# Variants of a minibinder against a DUF3231 family protein

The target was a DUF3231 family protein from Priestia.

Target sequence: MIEHYHYVTDVFGKQRPINIIESGHAYFNLNKTFIAKAMILGFSQVSKNQNVRALLEKSLQVKNKHIDVFSSLLTKDNLHLPKSCETEVTNSNIAPFSDRLMLLQTGFFFGIAVTYYNATLIASMRADISAHCEKAALDSLWIYSRIGKDMIDNQWMEKPPQADDRKRLDD

Starting binder sequence: HTLPELVQILADGVAERTDDEDLIAQARDIARRAAESGDPAEQFELLLDNAMLMDDNLDDDTSIEIFALLQEARR

Co-folded model of the target and the binder:
């Protein structure tokens, strides 16, 4: 018998109700994600660069998926959700920020999401919550990495410096 | 498990849980590239690529099942 099948069964088996530490994480992660989504929605309405718009739209898709995950964790146990704030985005089509700055801010939203998803992963004793957090963190890292590549391709960010490999220099 | 082995676990999970031959081929290509890469940063990026491929093409329950295999492999 293989231990890895046991883990898969644990993820999909009947779960105990969410505890107060886990629900607190889910609630505040969801609230932070609502804020990020509202900001990225505003950016997508006003961005001018086609590649930037595509990446902002992919970013919204990812945030919507994570919202569904954490909302389901709370509603399955009849817990209250924080209010979303996307209705607070105005209809303005005048960009208050450059496309570069909007991508930088979007990258920051995903970078900080990696940290709070990993915090929830460490704090959780339910295998399904841990699996969802790991997936969400990898999704967030994908967007973060893609933003970095697009910034370099547009010459908006210098490639990070690399340390010399002193052993190979002696060859 | 090494990073290329983790990418392979994801690709095997995809191949076992869908009949979409194009998706399977993409997941296996990512795993092959990770196995051929000697660069840990590239290997990690390929892990992220495989994860996003699953997120884009599989339902949440299927994706979580595959990620449960990954979590077990790391234990």
């Amino acid at each position: 018998m293989i231990e890895h099948y046991h883990y898969v069964t644990d993820v999909f088996g009947k779960q105990r109700p969410i505890n107060i530490i886990e629900s607190g994480h889910a609630y505040f992660n969801l609230n932070k994600t609502f804020i990020a989504k509202a900001m990225i929605l505003g950016f997508s309405q006003v961005s001018k660069n086609q590649n930037v718009r595509a990446l902002l739209e992919k970013s919204l898709q990812v945030k919507n998926k994570h919202i569904d995950v954490f909302s389901s964790l709370l509603t399955k146990d009849n817990l209250h959700l924080p209010k979303s704030c996307e209705t607070e985005v105005t209809n303005s089509n005048i960009a208050p920020f450059s496309d570069r700055l909007m991508l930088l801010q979007t990258g920051f939203f995903f970078g900080i999401a990696v940290t709070y998803y990993n915090a929830t992963l460490i704090a959780s004793m339910r295998a399904d919550i841990s699996a969802h957090c790991e997936k969400a963190a990898l999704d967030s890292l994908w967007i973060y990495s893609r933003i970095g590549k697009d910034m370099i391709d547009n010459q908006w960010m210098e490639k990070p410096p690399q340390a010399d490999d002193r052993k190979r220099l002696d060859d | 498990h090494t990073l290329p082995e983790l990418v392979q676990i994801l690709a095997d999970g995809v191949a076992e849980r869908t009949d979409d031959e194009d998706l399977i081929a993409q997941a296996r290509d990512i795993a092959r590239r990770a196995a051929e890469s000697g660069d840990p940063a590239e290997q990690f990026e390929l892990l992220l690529d495989n994860a996003m491929l699953m997120d884009d093409n599989l339902d949440d329950d299927t994706s979580i099942e595959i990620f449960a295999l990954l979590q077990e492999a790391r234990r």

All structures and effects on binding were predicted by a model, and none was measured.

## Step 1: I64A

Binder I64, in helix 4, lay against target A131, H132 and K135. Shortening it to alanine was predicted to improve binding, and I64A became the baseline. A64 touched target F12 and H132, while binder F67 gained contacts with target A131 and E134. The smaller side chain probably let the helix settle more closely against the target.

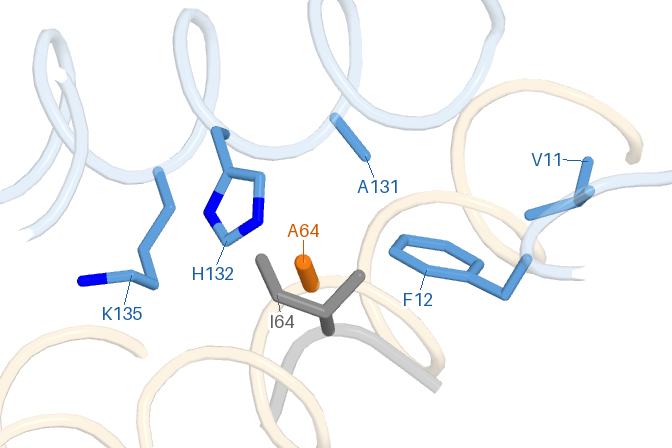
I64A, with the old side chain in gray, the new one in orange and target residues, including F12, A131, H132 and K135, in blue. In every panel, a dashed line is a polar contact in that particular model; the text counts only contacts that most of the models share.

## Step 2: D60N

Binder D60, also in helix 4, formed a salt bridge with target K65 and touched V69. With asparagine in its place, predicted binding was much stronger, making I64A/D60N the baseline. N60 kept the V69 contact and formed hydrogen bonds to target D68 and the backbone of K65. An amide can donate hydrogen bonds where a carboxylate cannot, and this, with the removal of a negative charge near D68, probably outweighed the lost salt bridge.

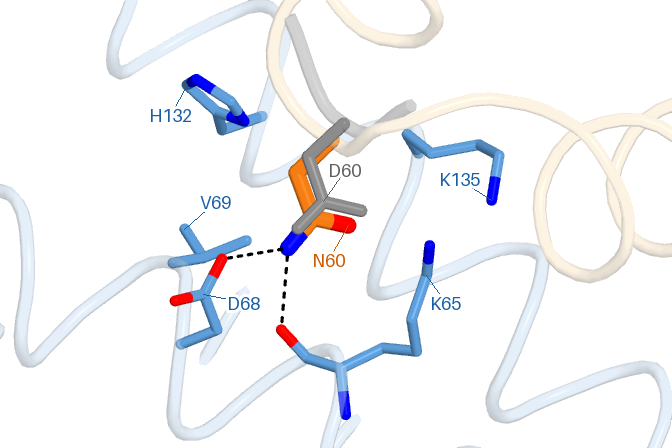
D60N beside target K65, D68 and V69.

## Step 3: L23V

L23 sat in binder helix 2 and had no lasting contact with the target. Valine left predicted binding essentially unchanged, and the baseline was retained. V23 likewise stayed off the interface, where a smaller hydrophobic residue was apparently tolerated.

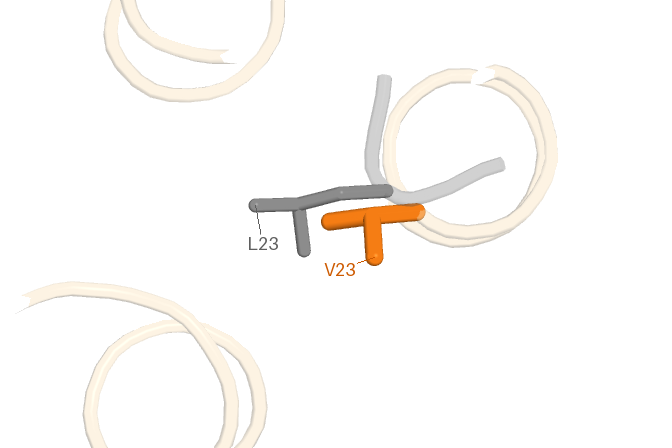
L23V, with no target residue near enough to be drawn.

## Step 4: D49Y

In helix 3, binder D49 was hydrogen-bonded to target W142. The tyrosine variant was predicted to bind far worse than the baseline and was set aside. It could not be placed reliably on the target, so its contacts were unknown. A bulky ring may have been unable to reproduce the bond made by the short carboxylate.

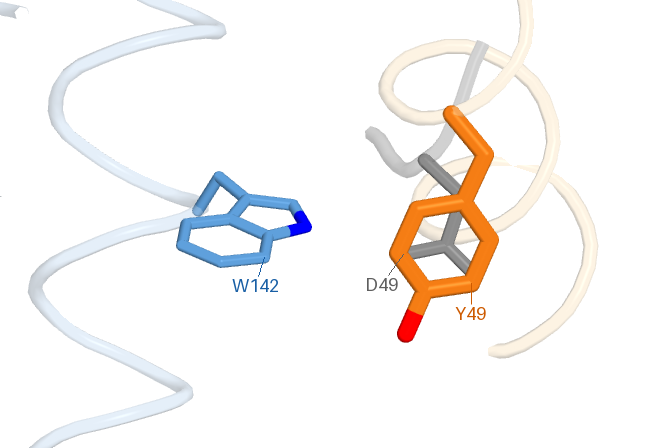
D49Y overlaid on the baseline pose, next to target W142.

## Step 5: I30L

Binder I30, a helix 2 residue without persistent target contacts, was exchanged for its isomer leucine. Expected affinity stayed about the same, and the mutation was not kept. L30 did not engage the target either, and its similar size and hydrophobicity presumably preserved the fold.

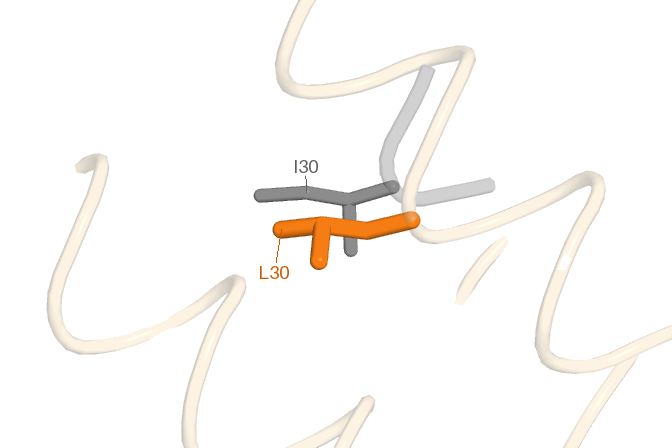
I30L, with no target residue within drawing range.

## Step 6: S63Y

Binder S63, in helix 4, rested against target K135. Tyrosine here was predicted to impair binding severely and was not adopted. Y63 still touched K135, but the hydrogen bond from binder D61 to target H132 disappeared, as did contacts made by binder L47 and M54. The large ring may have crowded the interface and displaced its neighbors.

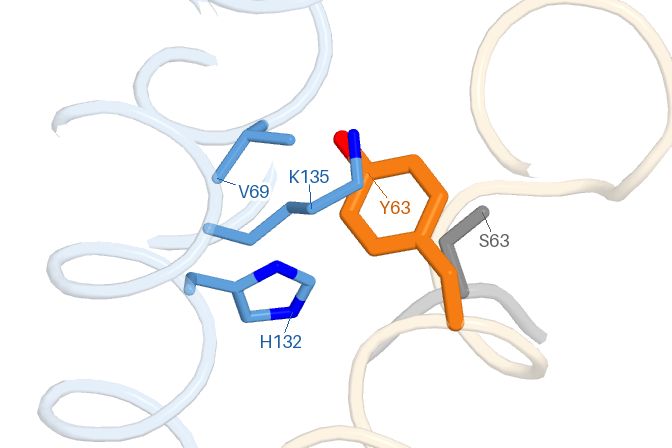
S63Y among target V69, H132 and K135.

## Step 7: R75P

R75, the binder's C-terminal residue, had no stable target contact in the baseline. Predicted binding was weaker with proline, so arginine stayed. P75 did not engage the target, and binder Q71 lost both its packing and its hydrogen bond to the backbone of target S130. Proline may have acted indirectly by disturbing the end of helix 4.

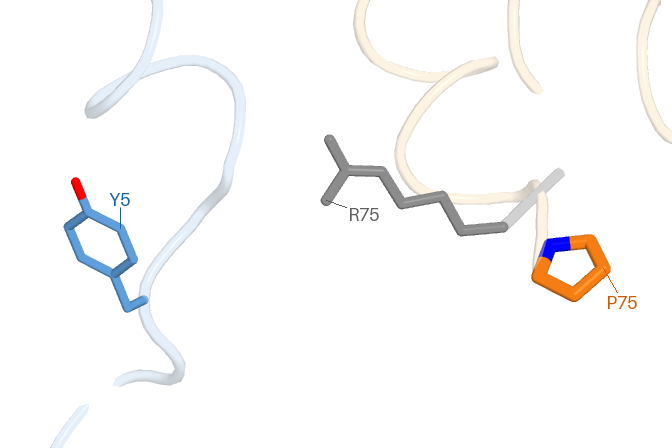
R75P shown with target Y5.

## Step 8: E65A

Binder E65 extended from helix 4 to lie against target F12. Truncation to alanine was expected to reduce affinity, and the baseline stood. A65 touched target V11 instead, and binder D61 gained a salt bridge with target K76. These contacts apparently did not compensate for losing the longer side chain's packing on the aromatic ring.

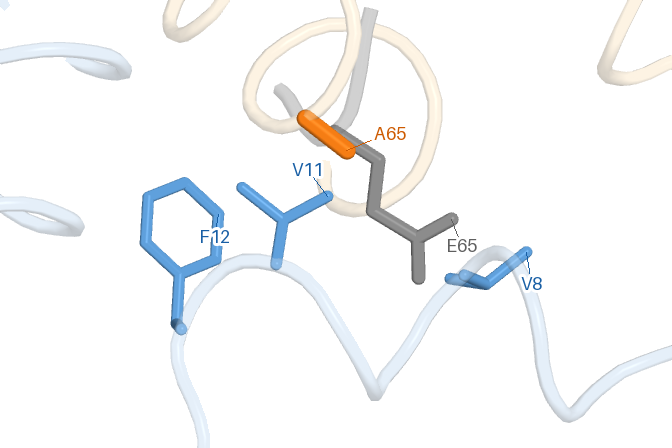
E65A near target V8, V11 and F12.

## Step 9: A64R

In the baseline, binder A64 was nestled among target F12, A131 and H132. Arginine at this helix 4 position made predicted binding much weaker, and alanine was retained. No dependable bound arrangement emerged. Since alanine also outperformed isoleucine, limited space was a plausible explanation.

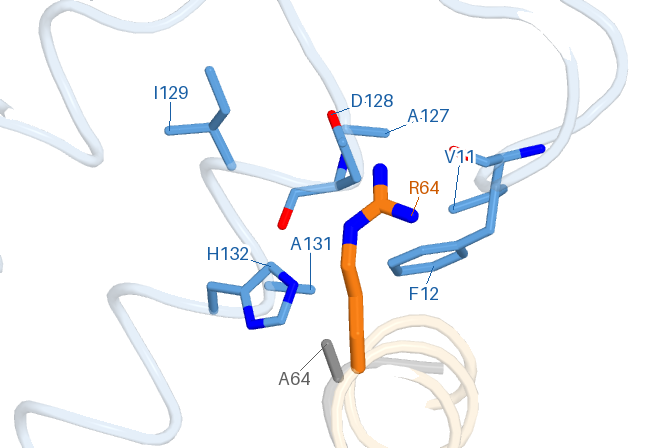
A64R superimposed on the baseline pose, with target residues including F12, A131 and H132.

## Step 10: D49P

This mutation put proline in place of binder D49, the helix 3 partner of target W142. It was predicted to impair binding greatly and was dropped. The variant's position on the target was uncertain. Like tyrosine, proline removed the carboxylate that bonded to W142, and its lack of a backbone NH may also have destabilized the helix.

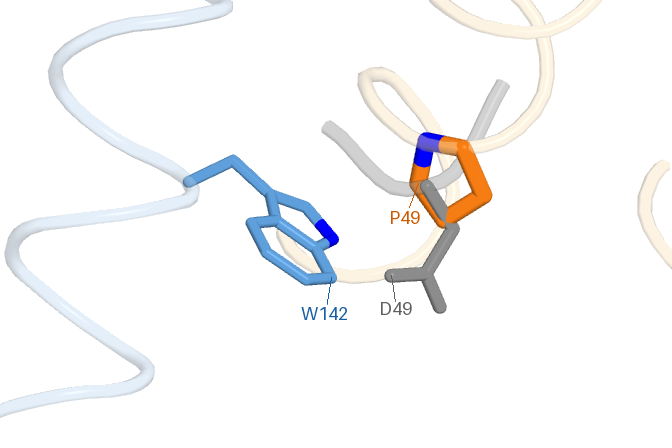
D49P laid onto the baseline pose beside target W142.

## Step 11: N60L

Binder N60, at the start of helix 4, touched target V69 and was hydrogen-bonded to D68 and the K65 backbone. The leucine variant was predicted to bind worse, so asparagine remained. L60 lay against target K65 and V69 but made neither hydrogen bond, and the backbone bond from binder L58 to target K65 was lost. Asparagine's advantage over both leucine and aspartate suggested that this site favored a hydrogen-bond donor.

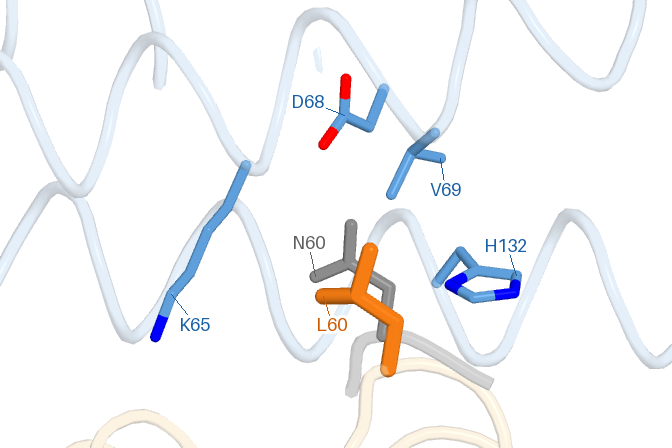
N60L with target K65, D68, V69 and H132.

## Step 12: D59W

Binder D59, in the loop between helices 3 and 4, only grazed target K65. Tryptophan was expected to reduce affinity sharply and was not carried forward. The model gave no trustworthy placement, and the marginal contact of D59 did not explain so large an effect. The indole may have been too bulky, or aspartate may have helped cap helix 4.

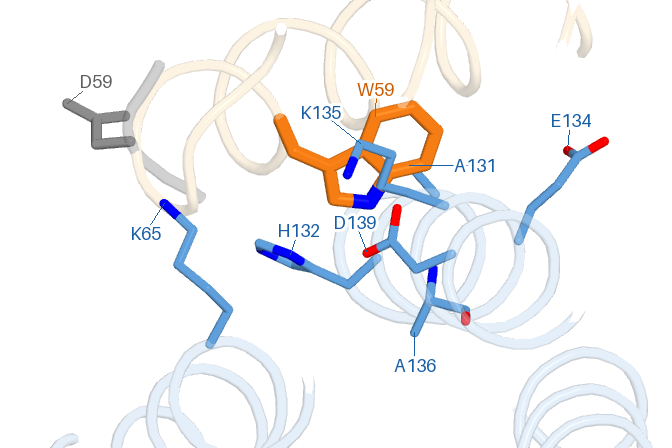
D59W overlaid on the baseline pose, with target residues including K65, H132 and K135.

## Step 13: D56Q

At the end of helix 3, binder D56 formed a salt bridge with target K58. The glutamine variant was predicted to bind about as well, leaving the baseline in place. Q56 made only faint contact with K58. The salt bridge therefore seemed to contribute little, as is common for ion pairs exposed to water.

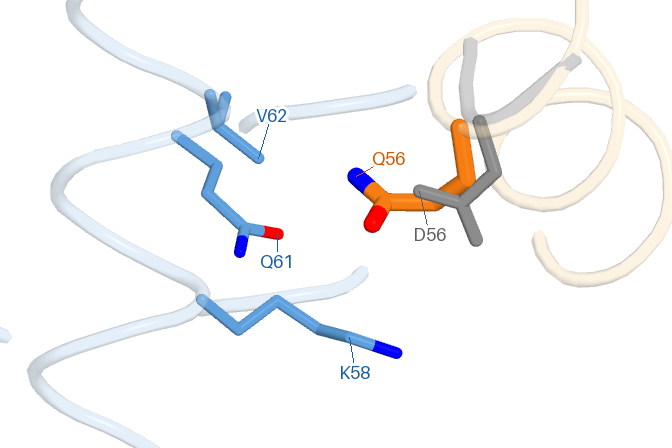
D56Q next to target K58, Q61 and V62.

## Step 14: L58H

Binder L58, in the loop before helix 4, made a backbone hydrogen bond to target K65. With histidine, predicted binding was far weaker, and leucine was kept. The complex could not be modelled with confidence. A backbone bond needs no particular side chain, so the cause was unclear, although leucine may have held the loop in shape.

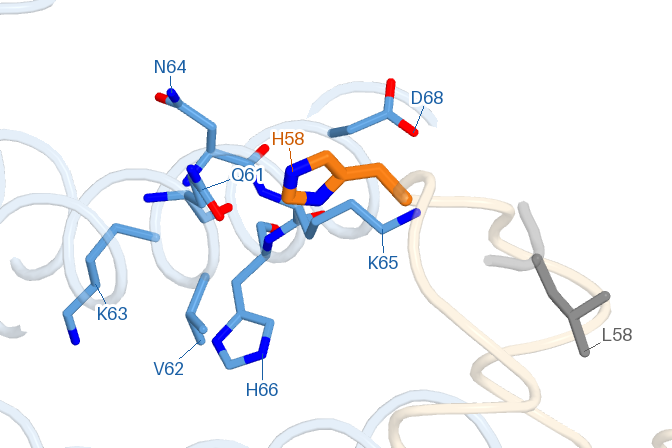
L58H placed on the baseline pose, with target residues including V62, K65 and D68.

## Step 15: L48W

From helix 3, binder L48 reached a hydrophobic patch formed by target L138, L141 and W142. Enlarging it to tryptophan was predicted to impair binding substantially, and the baseline was unchanged. The binder shifted, bringing W48 against target D139 and W142. Binder E45 lost its salt bridge with target K149, and binder D49 its hydrogen bond to target W142. The indole probably did not fit the space that leucine had filled.

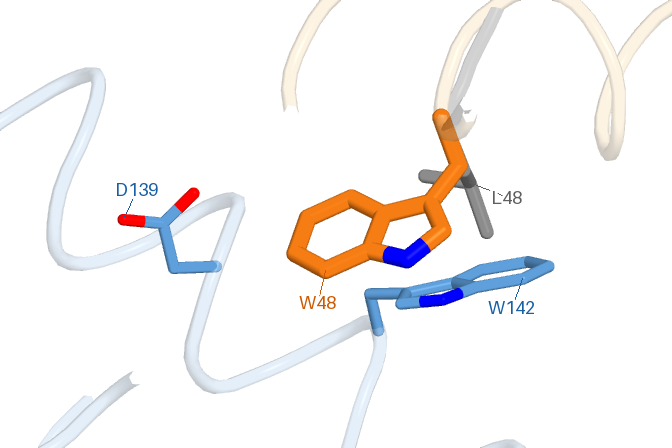
L48W near target D139 and W142, with the baseline binder laid onto the variant's pose.

## Step 16: F67D

Binder F67, in helix 4, lay across target E134, K135 and L138. The aspartate variant was predicted to bind much worse and was discarded. It adopted a different pose, with D67 touching target N19 and I20 and forming hydrogen bonds to N19 and the I20 backbone. At the original site, aspartate would probably have sacrificed nonpolar packing and placed a like charge near target E134.

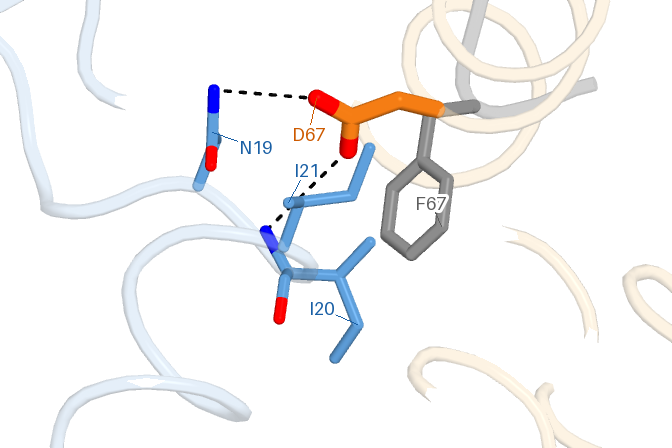
F67D near target N19, I20 and I21, with the baseline binder superimposed on the variant's pose.

## Step 17: L48Y

Binder L48, the helix 3 contact for target L138, L141 and W142, was changed to tyrosine. Expected affinity fell steeply, so leucine stayed. Y48 kept all those partners and also reached target S145, so the contacts alone did not account for the result. Together with L48W, it suggested that the patch accommodated leucine better than a large aromatic ring.

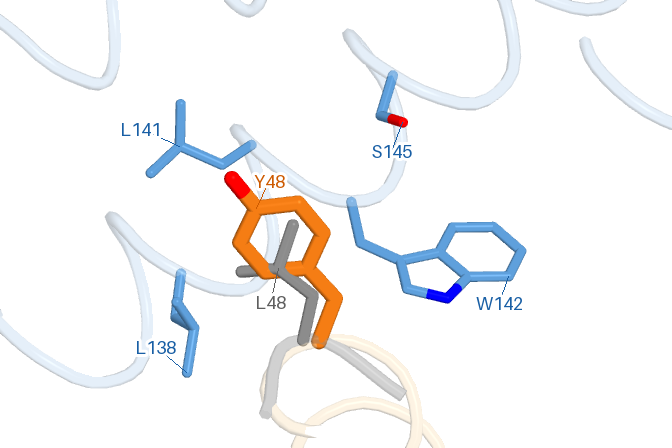
L48Y among target L138, L141, W142 and S145.

## Step 18: F67L

Leucine replaced binder F67, whose ring had met target E134, K135 and L138 from helix 4. Predicted binding was about equal to that of the baseline, which was retained. L67 still touched target E134 and K135, although neither it nor binder L47 reached target L138. Set against F67D, this implied that hydrophobic character mattered more here than aromaticity.

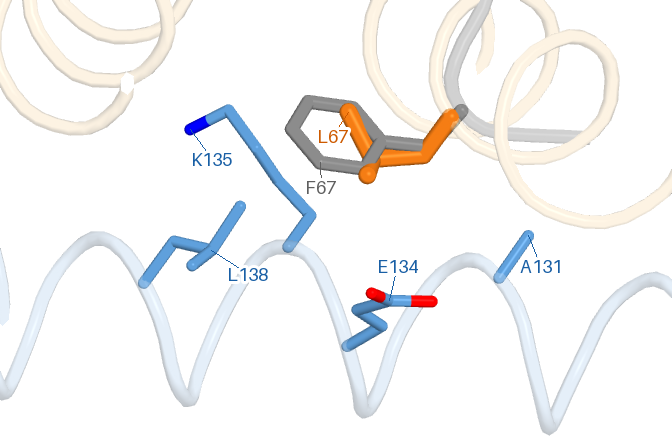
F67L with target A131, E134, K135 and L138.

## The final design: I64A/D60N

The best design in the series carried I64A/D60N and was predicted to bind far better than the starting binder.

Final binder sequence: HTLPELVQILADGVAERTDDEDLIAQARDIARRAAESGDPAEQFELLLDNAMLMDDNLDNDTSAEIFALLQEARR

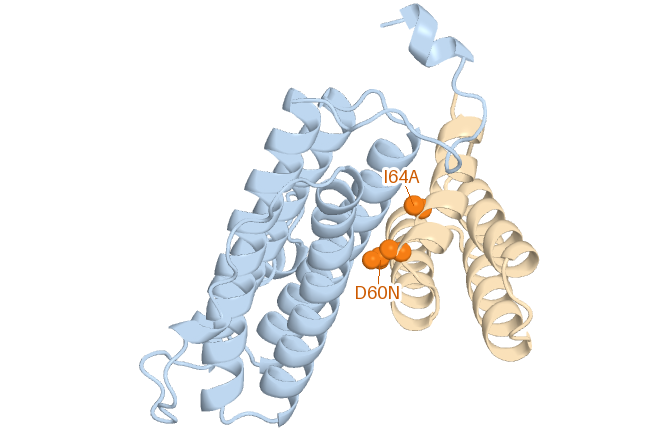
The whole final complex, with the target in pale blue, the binder in pale orange and binder side chains A64 and N60 as orange spheres.

## What the predictions favored

Binder helices 3 and 4 and their connecting loop carried the modelled interface. On helix 3, the predictions favored leucine at position 48, against target L138, L141 and W142, and aspartate at 49, bonded to W142. Binder F44, E45, M52 and D55 also made contacts, as did Q71 and R74 on helix 4, but these were never varied.

On helix 4, the preferred residue at 60 was a neutral amide able to bond to target D68 and the K65 backbone. Small side chains suited binder positions 63 and 64, glutamate did better than alanine at 65 beside target F12, and either phenylalanine or leucine served at 67. The charge at binder position 56 appeared dispensable, and conservative changes at 23 and 30 made little difference.

The predictions argued against large aromatic residues at binder positions 48, 49, 59 and 63, bulk at 64, negative charge at 60 or 67, histidine at 58, and proline at 49 or 75. Overall, they favored side chains sized for a close fit and polar groups matched to their partners on the target.